Designing a nanobody against a bacterial flavodoxin domain-containing protein

Target sequence: MKTDVVYYSATGNTRKIANAIAEVAGCAARQAQQDPPAIDADLIFVGGAVYATSDHNLHPSIRIFADRLKASGYRGRIALFATGFKRGDAIGLLRQAFRERGFGVEEESFFCKGQLFLFMKGHPNKADIEEAAAFAAKIIAS

Starting nanobody, numbered sequentially along the chain: QVQLVESGGGLVQVGGSLRLSCVVSGSFFRYLAIGWYRQAPGKRREMVADINFDDSTKYAGSVKGRFTISRDNAKKTSYLQMNNVKPEDTGVYYCRLERQNDYWGQGTQVTVSS

The predicted pose of the binder on its target:
């Protein structure tokens, strides 16, 4: 099975989660705005950051990636992860963006809080990263 | 970077037993699937056994009932218990992470003598 991991991260929080997922999958995490879609993958993990107190929107690179993935003819699985302030906002927006383009999206997703300010707050912490790895293993095995 | 180190190979008599070990470095051992493969001289590398993160197992037909794969998450180690060994079990034994990349350890030699 070929797996890919694609993400957008402004502050590095989502990148930390993406890297853990990619380590379990045996691949490198790729940023949505920098790389072409992986049309030959069987499973793509897609991750984003959505702040509940901001414009409540996905970064354009995620929507552009979804458009490019649709144009490529990708028919594999999509699994979602996010960092942000509130799970429902972040995962909900990601799910809508991929389902409205006709992709099959895994019911299980991963979310953890990420630091919104320039504080050393500690999220994602070690437990968050462990949970991301467990999530990746479960999706890959299913 | 994740590293795999096999050990425990050597000379064993036909019908004898040998236990191989694979020590894995890295952050997420308990979430990984591990496979054991072997290569006899002049042959292609073949699957012997694998163990998934949920401890489910698969075996090649040629070793089923004779070999047992296991794991110890605390020691980050997979074991291959080889019982009732046969001459065709001779070869270099490798462990790998059952992921999309093809990273292999150096292997450990098993030689079955009559």

All structures and effects on binding described here come from a structure prediction model, and none from a laboratory test.

1. The starting design serves as the template, the best design so far. Changing its CDR3 by R99M and Q100I makes predicted binding much weaker. In the template, R99 hydrogen-bonds to the backbone of target E23 and rests on target A25 and G26, while Q100 hydrogen-bonds to the backbone of target T3. Methionine and isoleucine side chains cannot donate such bonds, which may be why the candidate has no reliable placement on the target.

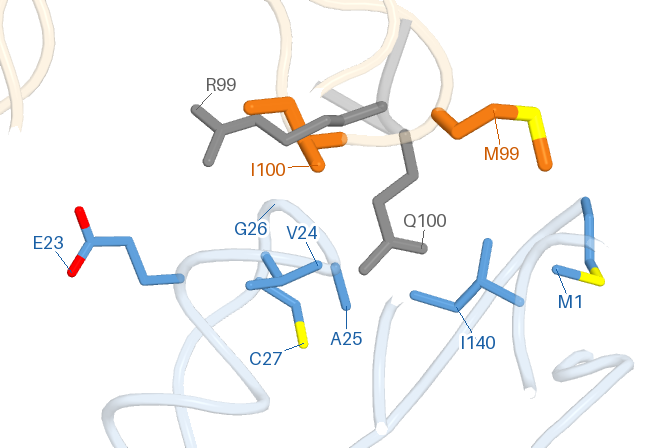
R99M and Q100I overlaid on the template's pose near target E23, A25 and G26, with old side chains gray, new ones orange and target residues blue. These views use one predicted model apiece and draw its polar contacts as dashes; the discussion ignores those that don't recur across predictions.

2. With F28L and L32D in CDR1, the candidate ranks far worse. The template's F28 lies across a largely nonpolar helical patch of the target, formed by A20, E23, V24, I129 and A133, and its L32 also touches target V24. Leucine offers less surface than phenylalanine, and aspartate would put a charge against valine. Either could be costly, but the predicted complex is too uncertain to say.

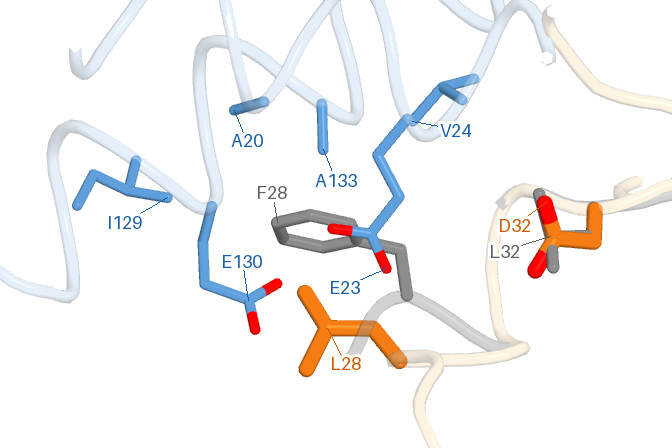
F28L and L32D overlaid on the template's pose near target A20, V24, I129 and A133.

3. Combining F28L, F53Y and R99H reduces predicted binding. The template's F53, in CDR2, sits against A137, K138 and A141 of the target's last helix. Tyrosine keeps that ring, whereas leucine shrinks position 28 and histidine may be too short to reach the backbone of target E23. No dependable pose emerges, and the loss cannot be assigned to one change.

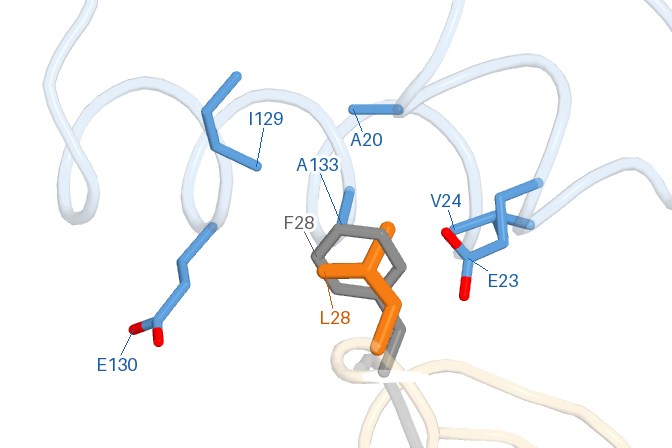
F28L beside target A20, E23, V24, I129 and A133.

4. The candidate carrying S27I and N52F is expected to be a much weaker binder. Both positions lie at the rim of the interface, where the binder's S27 grazes target E23 and its N52 grazes target A141. Bulky nonpolar replacements might crowd the target or reshape the loops. The faint original contacts do not explain so large a loss, and the new arrangement is unresolved.

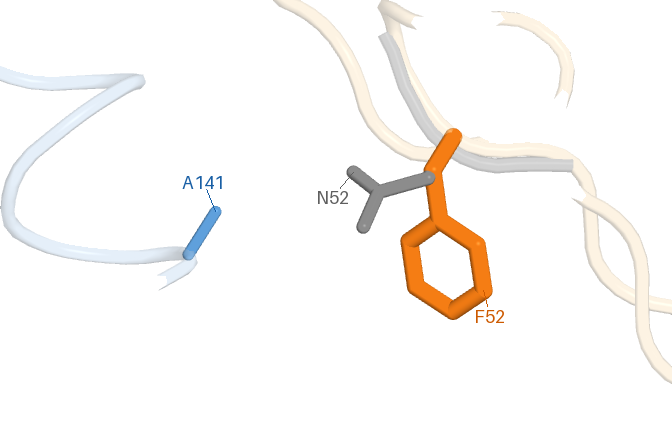
N52F overlaid on the template's pose beside target A141.

5. Three changes in CDR1, S27H, F28L and L32V, leave predicted binding far weaker. Histidine adds bulk near target E23, while leucine and valine trim the side chains that meet target V24. The model cannot place this candidate with confidence. Since positions 28 and 32 both remain nonpolar, size and shape may matter here as well as hydrophobicity.

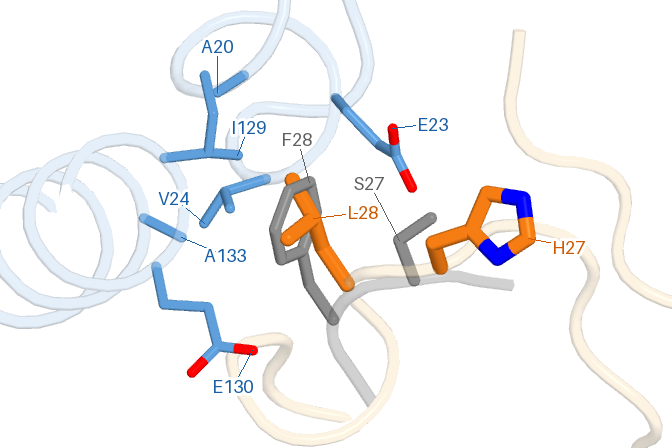
S27H and F28L near target E23, V24, I129 and A133.

6. F53H together with Q100R ranks much worse. Histidine puts a smaller, more polar ring where the binder meets target A137 and A141. Arginine can still donate hydrogen bonds, as the template's Q100 does to target T3, but it is longer and charged. Without a trustworthy pose, the two effects cannot be separated.

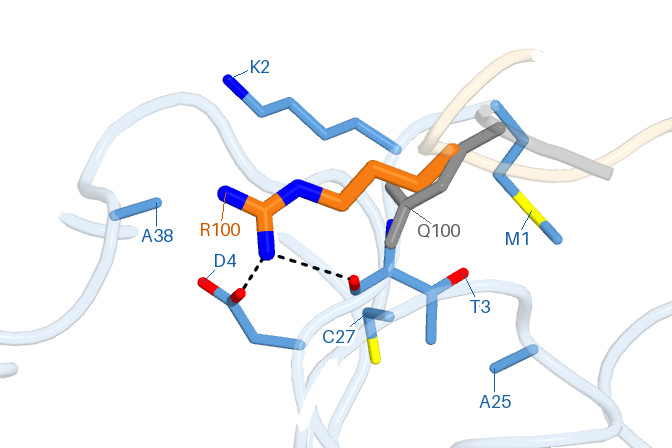
Q100R near target K2, T3, D4 and A25.

7. Predicted binding is greatly reduced by F53I, R99T and N101H. Isoleucine removes the flat ring from the target's last helix, and threonine lacks the reach that takes arginine to target E23. Histidine replaces the binder's N101, which hydrogen-bonds to the backbone of target G26. Several contacts are thus disturbed together, plausibly explaining why no convincing complex forms.

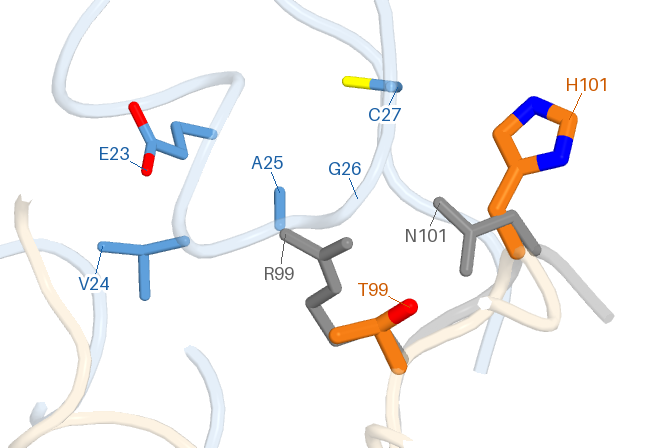
R99T and N101H near target E23, A25 and G26.

8. With Y31W in CDR1 and N101D in CDR3, predicted binding is stronger. The binder's Y31 hydrogen-bonds to target E130 and lies on target A133 and A134. Tryptophan keeps these contacts and extends to target A137. Alanines leave a helix face open to a broad ring, and the indole NH can donate to glutamate. The binder's D101 still touches target G26 but loses the hydrogen bond. The wider coverage by tryptophan is a plausible source of the gain, although neither change is tested alone. Both are carried forward in the new template.

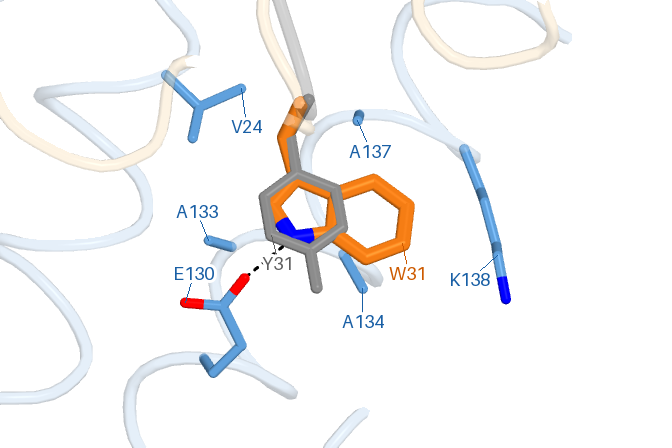
Y31W beside target E130, A133, A134 and A137.

9. On this template, F28L, R99H and Q100R give a candidate expected to bind far more weakly. It gives up both the ring on the target's nonpolar patch and the long side chain that reaches target E23, while lengthening the residue next to target T3. Its position on the target is uncertain. As in candidate 3, F28L and R99H occur together, so their costs remain entangled.

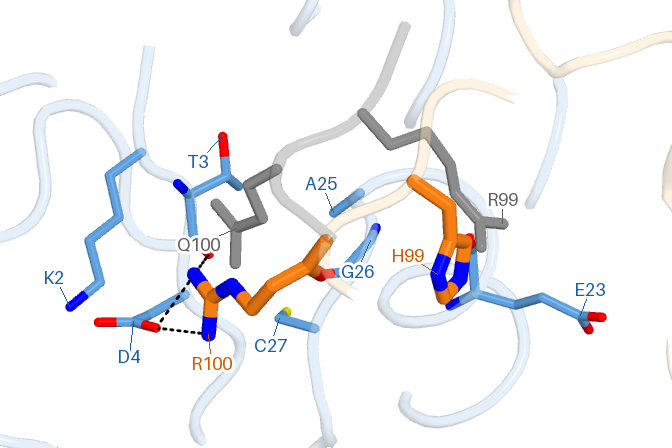
R99H and Q100R near target T3, D4, E23 and G26.

10. The pair F53R and E98L ranks worse. In the current template, F53 contacts target A137 and K138, but arginine retains only A137, perhaps because its positive charge is unwelcome beside lysine. Position 98, in CDR3, makes no lasting contact as either glutamate or leucine. The binder's L32 regains a contact with target V24, yet the template stays ahead.

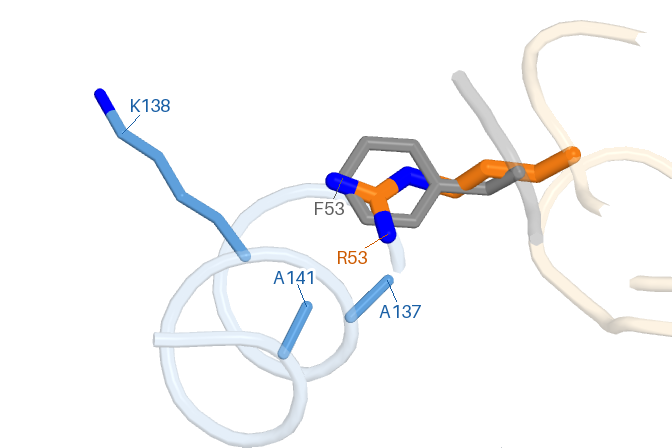
F53R beside target A137, K138 and A141.

11. S27Y, F53Y and D101R make predicted binding much weaker. Tyrosine at 27 brings a large ring to the rim near target E23, tyrosine at 53 adds only a hydroxyl, and arginine reverses the charge next to target G26. The changes at 27 and 101 are chemically more drastic and so are likelier causes, but there is no credible pose to confirm this.

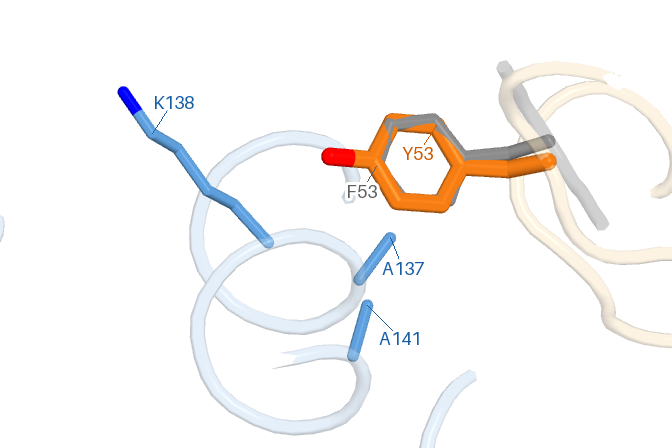
F53Y beside target A137, K138 and A141.

12. For F28L, A33S and F53Y, predicted binding is reduced. The binder's L28 keeps target A20, E23 and A133 but loses V24 and I129, the patch's larger hydrophobic residues. Its Y53 preserves the contacts with target A137 and K138, and position 33 in CDR1 has no stable contact before or after. In CDR3, Q100 and D101 gain backbone-to-backbone hydrogen bonds with target A25 and G26, respectively, and Q100 also reaches target C27. The lost packing at 28 probably outweighs these gains, consistent with every F28L candidate ranking below its template.

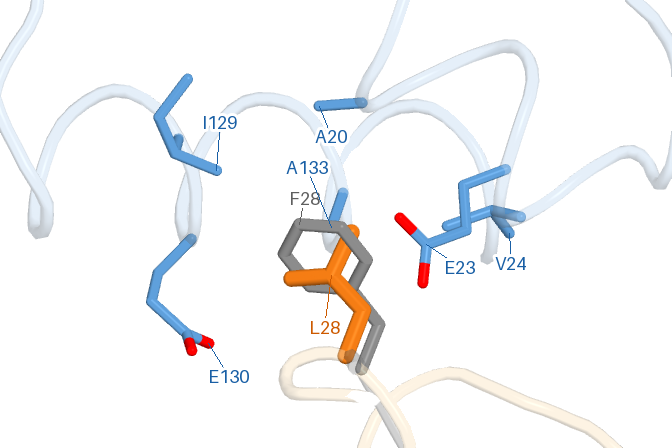
F28L beside target A20, V24, I129 and A133.

13. A candidate with F28R, W31D and D101L is expected to be a far weaker binder. Both CDR1 rings give way to charged side chains, with arginine facing the nonpolar patch and aspartate facing target E130, which should repel it. Leucine also replaces the small acidic residue beside target G26. The model finds no settled binding mode, as might follow from losing so much aromatic packing.

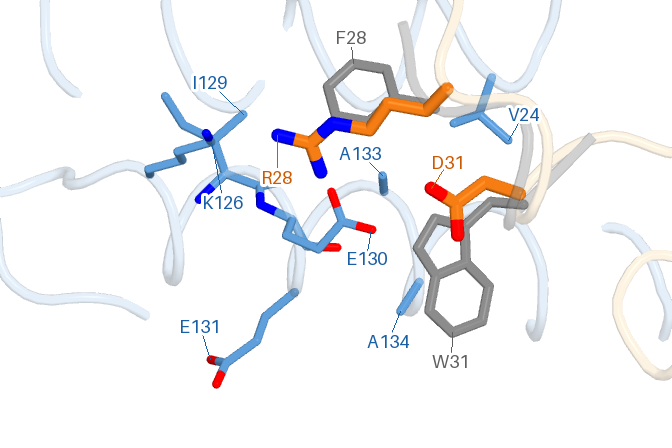
F28R and W31D overlaid on the template's pose near target V24, I129, E130 and A133.

14. F53L and D101E rank far worse. Both look conservative, since leucine stays nonpolar against target A137 and K138, and glutamate keeps the charge near target G26. Yet the complex is no longer predicted with confidence. The flat ring at 53, the short side chain at 101, or both may be important to the fit.

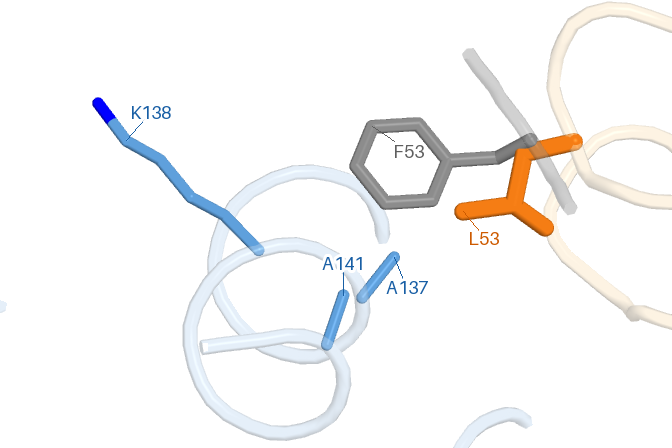
F53L beside target A137, K138 and A141.

15. Predicted binding is much reduced with N52V and D101Q. Valine puts a branched nonpolar side chain at the edge near target A141, and glutamine lengthens and neutralizes the residue against target G26. No reliable pose results, and these modest contacts do not account for the size of the drop. As in candidate 14, a longer side chain at 101 accompanies the loss without being shown to cause it.

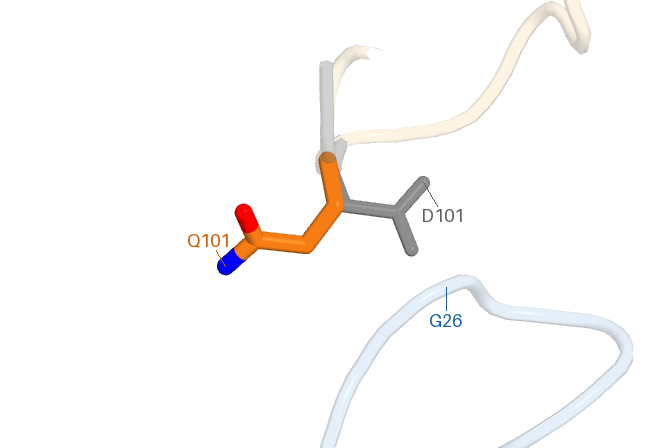
D101Q beside target G26.

16. With F53Y, E98L and Q100R, predicted binding is improved. Like the glutamine before it, the binder's R100 hydrogen-bonds to the backbone of target T3. It also forms a salt bridge with target D4, bonds to the backbone of target D40 and rests on target K2, exchanging the earlier packing on T3 and G26 for a wider polar network. Arginine's length and charge suit this acidic spot. The backbones of binder R100 and D101 pair with those of target A25 and G26. The binder's Y53 adds target A141 to A137 and K138, while its L98 makes no consistent contact. The new arginine contacts offer a likely explanation, but no change is isolated. Each has also appeared in losing candidates, Q100R in 6 and 9, so the accompanying residues seem to matter. All three changes are kept.

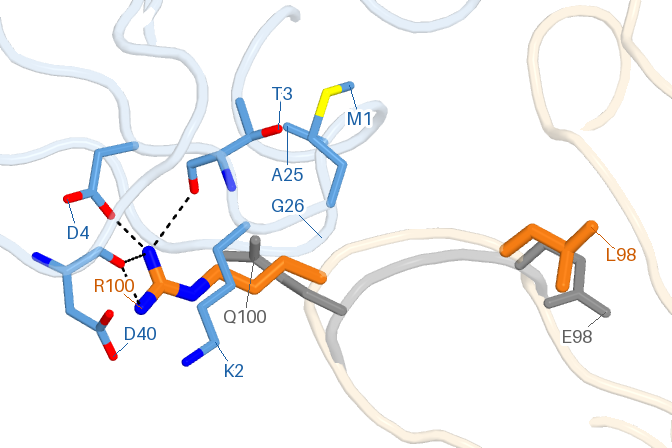
Q100R and E98L, with target K2, T3, D4, A25 and D40.

Candidate 16 is the best design overall, carrying Y31W, F53Y, E98L, Q100R and N101D. It is expected to be a much stronger binder than the starting nanobody, although its modelled interface is only moderately certain.

Its sequence is: QVQLVESGGGLVQVGGSLRLSCVVSGSFFRWLAIGWYRQAPGKRREMVADINYDDSTKYAGSVKGRFTISRDNAKKTSYLQMNNVKPEDTGVYYCRLLRRDDYWGQGTQVTVSS

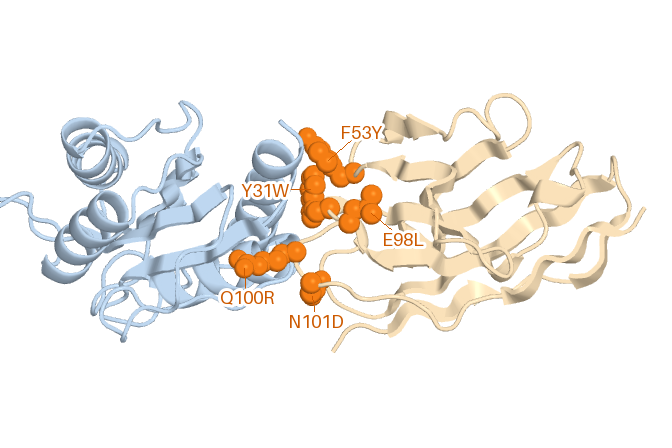
The whole final complex, with the target pale blue, the binder pale orange and side chains that differ from the start shown as orange spheres.

On the target's alanine-rich helices, the predictions favor broad aromatic side chains. The binder's F28 covers the patch around target V24 and I129, with nonpolar L32 alongside. Tryptophan at 31 spans target A133, A134 and A137 while hydrogen-bonding to E130, and tyrosine or phenylalanine at 53 lies against target A137 and K138.

At the neighboring strand and loops, the predictions favor a polar CDR3. This means arginine at 99 to reach the backbone of target E23, arginine at 100 to engage target T3, D4 and D40, and a short residue such as aspartate at 101 against target G26. Leucine at 98 is tolerated but has no evident interface role.

The modelled results argue against smaller or charged replacements at binder positions 28, 31, 32 and 53, loss of R99, bulky or nonpolar changes at rim positions 27 and 52, and larger side chains at 101. Because every candidate combines changes, these are patterns across the predictions, and the effect of any single change remains an inference.